# Mutational analysis of a nanobody designed against YbeY

Target, endoribonuclease YbeY from the Patescibacteria group: MISIEVMNLTKQKIAEKDVMLTIKKIIKKLRQKKGFSFLKTVDLSIAFIGEGEMKKINKKYRKINKPTDELSFLLSKTKTKLSGEILLCPTIINQKNYSLLTTHYSLKLNYLLAHAFLHLCGFDHKTNKQYKVMEKIAKKLY

Starting nanobody (VHH): DVQLQESGGGLVQAGGSLRLSCAASGSIFDFVMLGWWRQAPGKEREFVARIIGGTLIRLADSVKGRFTISIDSAENTLALQMNRLKPEDTAVYYCFADRGEEYWGQGTQVTVSS

The two are predicted to dock like this:
């Protein structure tokens, strides 16, 4: 069972239906892979928030007094269930390049959704090896 | 170090209400996330409600329309107002707080009789 909530708490226009479709596609693709049985039930919230609110949250969570493009919070991970939150800041996303072939906002957003969700799944990029594994998987998801 | 203490649990008849409170040893506004989880006997601990950044509220589908999560700034507490309680709401309710480190309370028993 996949339960997704998408909220836009900014004044910017966000294609919430497209976000919903993209994250569902990502989850369904990951479910088919070995080692992802914990995605049998997924409960996920995605919220778009302003720069000021993101800055406040990032200061409390990472002790960095700056807004960021994305924060994710794992609420629960069991053998069969993943629950978490993804916060996105459209203003910061618009400013970043992400080393993509395009600066089109929707492609940058899809990139971030894949990476944020993999991070919730327990993927990390502390080493070059971990980064390469995460990037390889992420490119297949969108 | 942060300590969380729940209160307000007890026995109530179906259809009744309870208000849970969670007191923190420091300022409750220092936490990025505050929430409630519950665990019934023989079941996995499950999400009930949380607040992120003091404003972003989410409730589990099973409690939407019946439960309300809030922060009481005057009392420095996290609260869970539980209305129209059902026997399936019977569980130990745990307060949760996160500020880069996770903290759990000891839990308070809620028992809903039919």
């Amino acid at each position: 069972m996949i339960s997704i909530e998408v909220m836009n708490l900014t004044k910017q226009k966000i294609a919430e239906k497209d976000v919903m479709l993209t994250i569902k596609k990502i989850i369904k693709k990951l479910r088919q892979k070995k080692g992802f049985s914990f995605l049998k039930t997924v409960d996920l919230s995605i919220a778009f928030i302003g720069e000021g609110e993101m800055k406040k949250i990032n200061k409390k969570y990472r002790k960095i007094n700056k807004p960021t493009d994305e924060l994710s919070f794992l609420l629960s991970k069991t053998k069969t269930k993943l629950s978490g939150e993804i916060l996105l800041c459209p203003t910061i996303i618009n400013q970043k390049n992400y080393s993509l072939l395009t600066t089109h906002y929707s492609l940058k957003l899809n990139y971030l959704l894949a990476h944020a969700f993999l991070h919730l799944c327990g993927f990390d990029h502390k080493t070059n090896k971990q980064y390469k594994v995460m990037e390889k998987i992420a490119k297949k998801l969108y | 170090d942060v300590q969380l203490q729940e209160s307000g649990g007890g026995l109530v008849q179906a259809g009744g209400s309870l208000r849970l409170s969670c007191a923190a040893s420091g300022s409750i506004f220092d936490f990025v996330m505050l929430g409630w989880w519950r665990q019934a006997p023989g079941k996995e601990r499950e999400f009930v409600a949380r607040i992120i950044g003091g404003t972003l509220i989410r409730l589990a589908d099973s409690v939407k329309g019946r439960f309300t999560i809030s922060i009481d700034s005057a009392e420095n507490t996290l609260a869970l107002q539980m209305n129209r309680l059902k026997p399936e709401d019977t569980a130990v309710y745990y307060c949760f707080a996160d500020r880069g480190e996770e903290y759990w309370g000891q839990g308070t028993q809620v028992t809903v009789s039919s």

The site on YbeY comprised helical residues (E53, I57, K60, Y61), a loop residue (L9) and strands bearing both hydrophobic side chains (including M7, I49, F73, L75, L87) and polar ones (E5, S45, E85). Residues are numbered sequentially along each chain, not by an antibody convention. All structures and effects on binding were computed, and none was measured. Each mutant was made from the best design so far, termed the parent sequence, and compared with it.

## The CDR3 loop

The CDR3 mutant R99L scored below the starting nanobody and was discarded. It exchanged a positive charge for a hydrophobic side chain, but neither design could be placed reliably on YbeY, so no contact explained the difference.

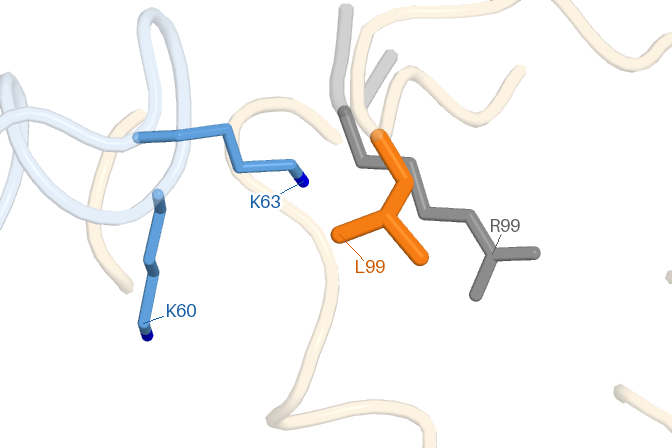
R99L near target K60 and K63, with the old side chain in gray, the new one in orange and target residues in blue. Each close-up shows one of several predicted models, with close polar atoms joined by dashes; the discussion ignores those that don't recur across predictions.

With E102Q, predicted binding was improved, and this mutant became the parent sequence. The nanobody now adopted a defined position, with Q102 hydrogen-bonded to the backbone of target L74. Glutamine is similar in size to glutamate but is neutral and can donate hydrogen bonds, which may have suited the strand backbone better.

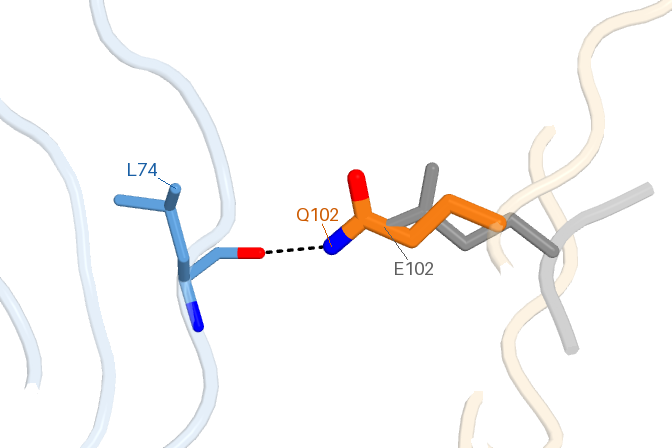
E102Q beside target L74.

## CDR1 and CDR2 around target F73

M33N, in CDR1, weakened the modelled interaction. The methionine had rested against target F73 and L75, whereas the mutant had no dependable binding mode. A shorter, polar amide was probably a poor partner for these hydrophobic residues.

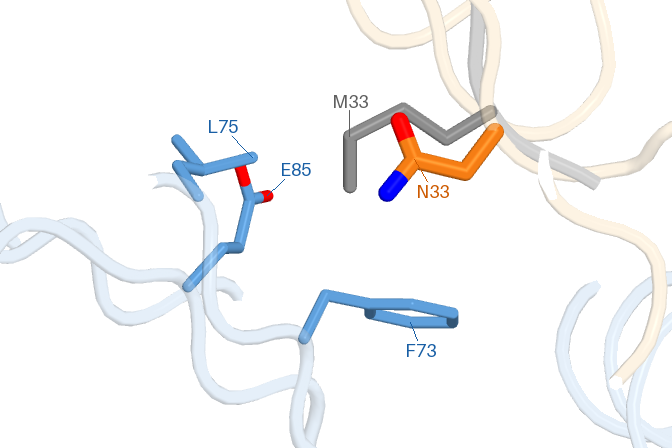
M33N with target F73, L75 and E85.

The CDR2 mutant I52F scored far below the parent sequence. I52 had been packed against target I57, F73 and E85, and with phenylalanine the complex became uncertain. Since both side chains are hydrophobic, the likely difficulty was the size and shape of the ring.

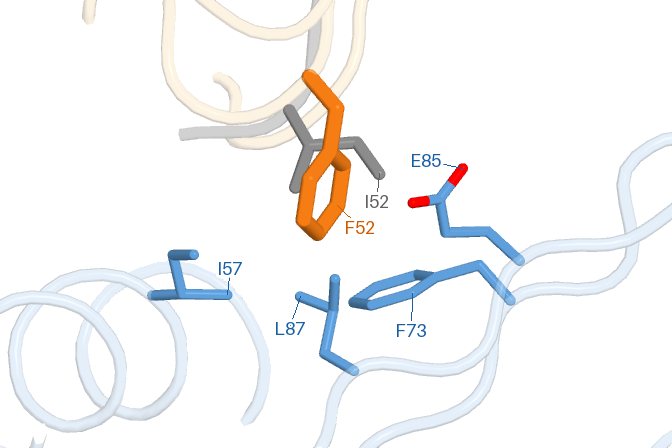
I52F among target I57, F73, E85 and L87.

V32T+I52T+G53Y, spanning CDR1 and CDR2, was much less likely to bind, by the model. In the parent sequence, V32 lay against target K60, Y61 and F73, while G53 only brushed the helix. The mutant could not be positioned with confidence. The threonines may have made the packing around target F73 too polar, or the tyrosine may have crowded the helix, but these effects could not be separated.

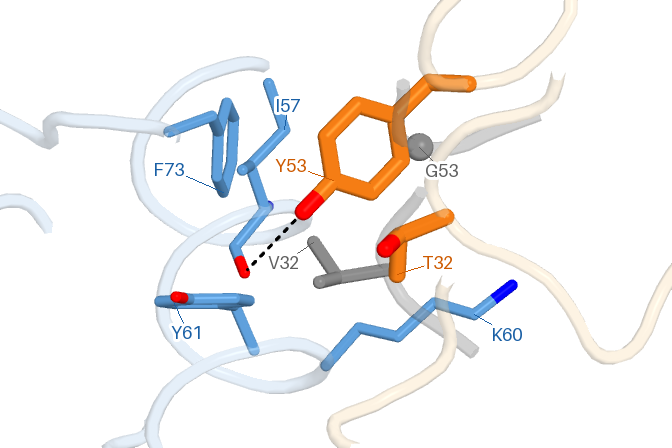
V32T and G53Y with target I57, K60, Y61 and F73.

Predicted binding was reduced by F29Y+I52V+F96M, which altered all three CDRs and left no well-defined complex. Beforehand, F29 had only grazed target K60, and F96 had lacked a consistent partner. Shortening the well-packed I52 was therefore a plausible cause, although I52V was not examined alone.

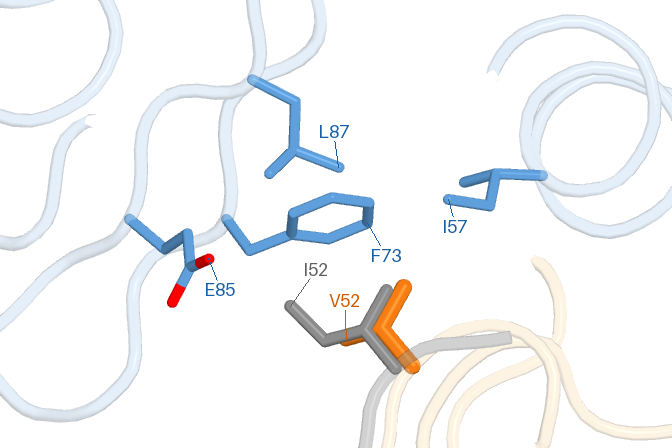
I52V with target I57, F73, E85 and L87.

## CDR2 and the charged residues of the site

G54E strengthened the modelled interaction and joined E102Q in the parent sequence. The CDR2 glycine had made no lasting contact with YbeY, whereas the glutamate formed a salt bridge with target K60. The gain probably came from bringing a complementary charge within reach of the helix.

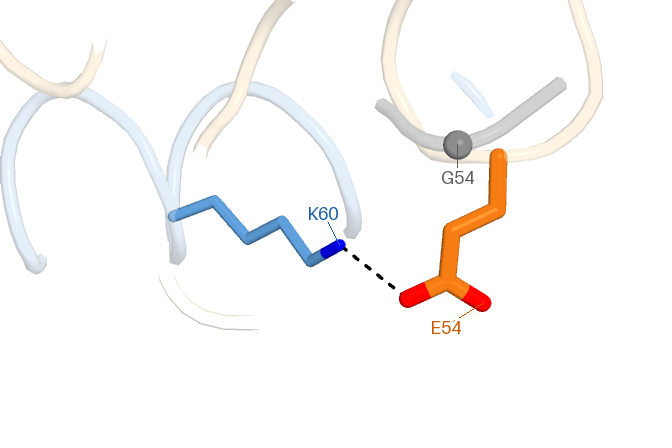
G54E beside target K60.

R58I+F96L+G100I was predicted to be very harmful. In CDR2, R58 had formed salt bridges with target E5, D43 and E85 and had lain against S45. In CDR3, F96 and G100 had made only marginal contact with target L75 and Y61, respectively. No reliable arrangement emerged for the mutant, and loss of the arginine was the most plausible of the possible causes.

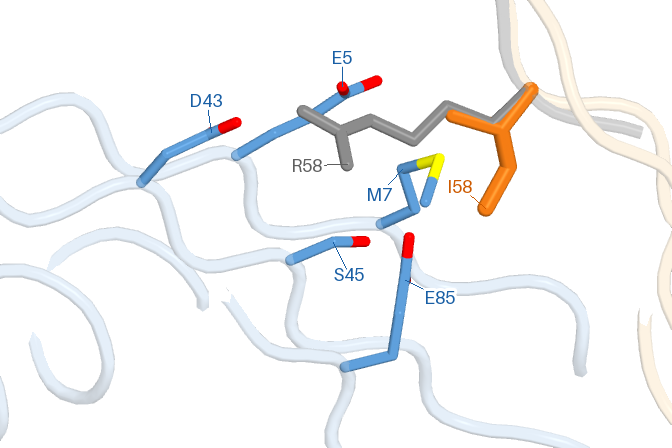
R58I, laid onto the pose of the parent sequence, with target E5, M7, D43, S45 and E85.

The single mutation R58N greatly reduced predicted binding and left the placement of the nanobody unresolved. Asparagine is polar, but it lacks the length and charge to reproduce the salt bridges to the target's acidic cluster. Replacing R58 could thus cause a large loss without any change in CDR3.

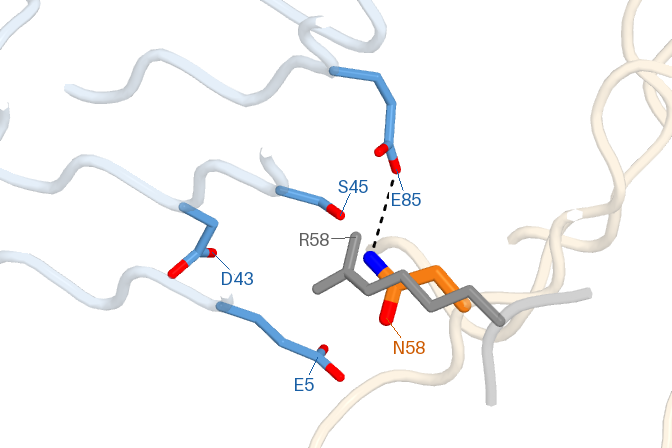
R58N with target E5, D43, S45 and E85.

## CDR1 and CDR3 beside the target helix

F29M left predicted binding essentially unchanged, and the parent sequence was retained. Both the old and the new CDR1 residue hydrogen-bonded to target K60 through their own backbone, which presumably explained why the side chain mattered little.

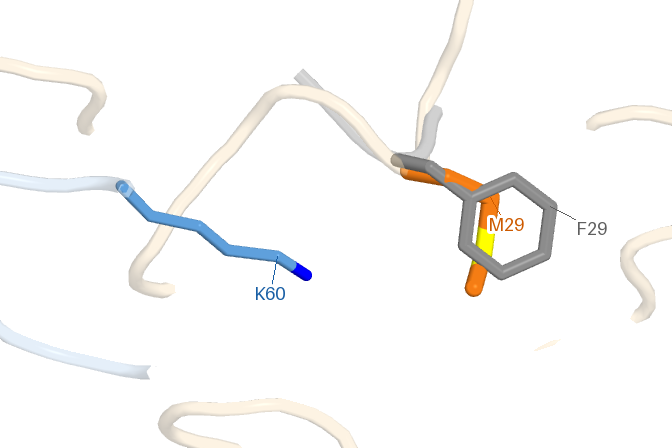
F29M next to target K60.

D98N, in CDR3, was predicted to be harmless but offered no advantage and was not kept. The aspartate had lightly touched target Y61 and F73, and the asparagine only skimmed Y61. Neither short, polar side chain appeared to contribute much against these aromatic rings.

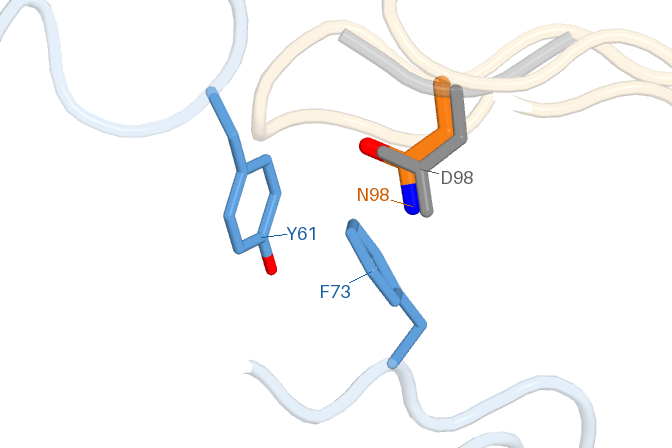
D98N near target Y61 and F73.

## The CDRs across the target strands

I52E made the modelled interaction much weaker. Packing against target I57 and F73 was lost, and the new carboxylate lay close to target E85, where like charges would be expected to repel. Binder R58 also lost its salt bridge to target D43, gained contact with M7 and exchanged packing on S45 for a hydrogen bond. Together with I52F, this suggested that position 52 needed both hydrophobicity and a suitable shape.

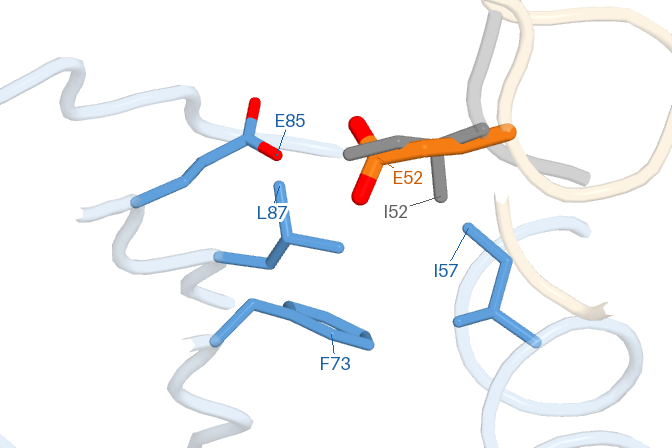
I52E among target I57, F73, E85 and L87.

R58Y scored far below the parent sequence. The tyrosine lay against target M7, S45 and E85, but the arginine's salt bridges were gone, as was that between framework K64 and target E5. Aromatic packing apparently could not substitute for charge here.

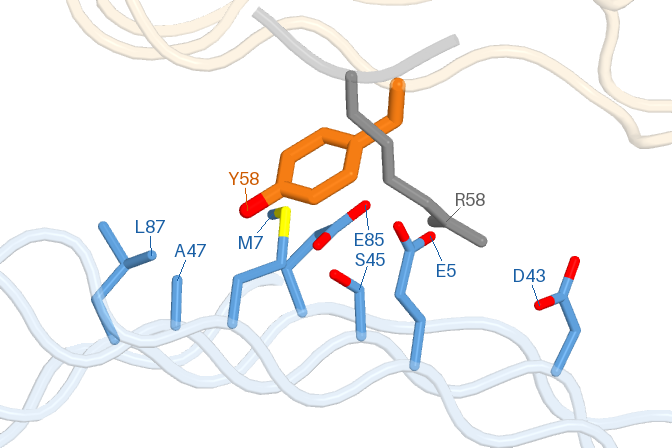
R58Y with nearby target residues, including E5, M7, D43, S45 and E85.

By the model, F29L+R58Q+G100S was far less likely to bind. No credible complex was obtained. Position 29 had already tolerated methionine, and G100 had scarcely reached target Y61, so the neutral glutamine at 58 was the likeliest cause. This inference agreed with the results for R58N and R58Y.

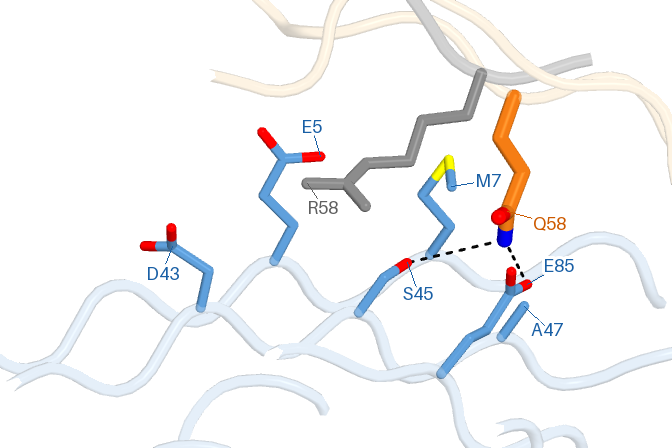
R58Q with target E5, M7, D43, S45, A47 and E85.

M33I+L56I+D98M scored far above the parent sequence and replaced it. In CDR1, I33 kept contact with target F73 but no longer met L75. In CDR2, I56 retained target I49 and L87 and reached L9 in place of E53 and I57. In CDR3, M98 packed against target F73, which the aspartate had only brushed.

Other contacts shifted too. Binder R50 gained a hydrogen bond to target S45 and packing against L75, and binder T55 settled against target E53. Binder W37, I52 and R58 lost their contacts with target L75, I57 and D43, respectively. A better hydrophobic fit across the strands may have accounted for the gain, but no single mutation could be credited.

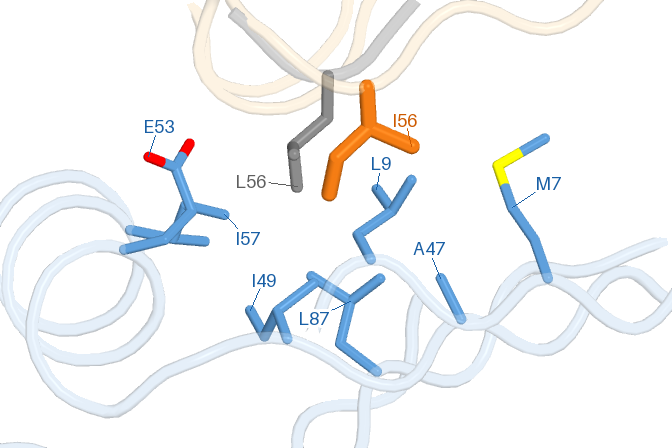
L56I with surrounding target residues, including L9, I49, E53, I57 and L87.

## The interface as a whole

The best design carried M33I+G54E+L56I+D98M+E102Q. It scored far above the starting nanobody, and its interface was predicted with confidence.

Final sequence: DVQLQESGGGLVQAGGSLRLSCAASGSIFDFVILGWWRQAPGKEREFVARIIGETIIRLADSVKGRFTISIDSAENTLALQMNRLKPEDTAVYYCFAMRGEQYWGQGTQVTVSS

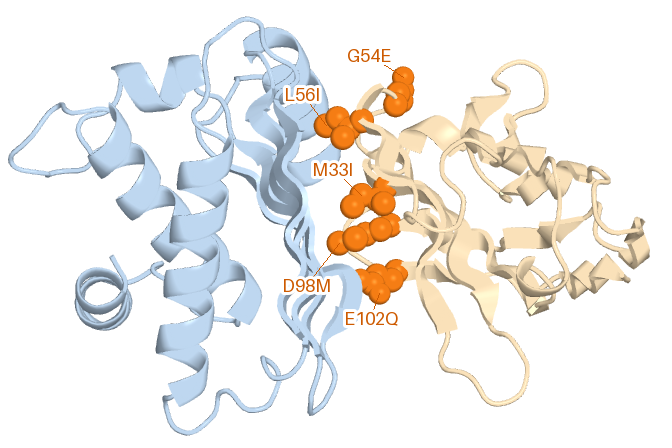
The final complex, with YbeY in pale blue, the nanobody in pale orange and the side chains that differ from the start as orange spheres.

The predictions favored a binder that combined aliphatic packing with complementary charges. V32, I33 and M98 covered target F73, I56 met target L9, I49 and L87, and F96 lay on target L75. Isoleucine remained the best residue tried at 52, although its final packing was against target E85 alone. Positive side chains suited the acidic strands: R58 paired with target E5 and E85, R50 with E85, and K64 with E5. On the helix, an acidic residue at 54 complemented target K60, and T55 hydrogen-bonded to target E53. A neutral amide at 102 engaged the backbone of target L74 and L75.

Position 29, which interacted through its backbone, appeared more permissive. The changes the predictions most clearly disfavored were removal of the arginine at 58, an aromatic or acidic side chain at 52 and, to a lesser degree, a short polar residue at 33.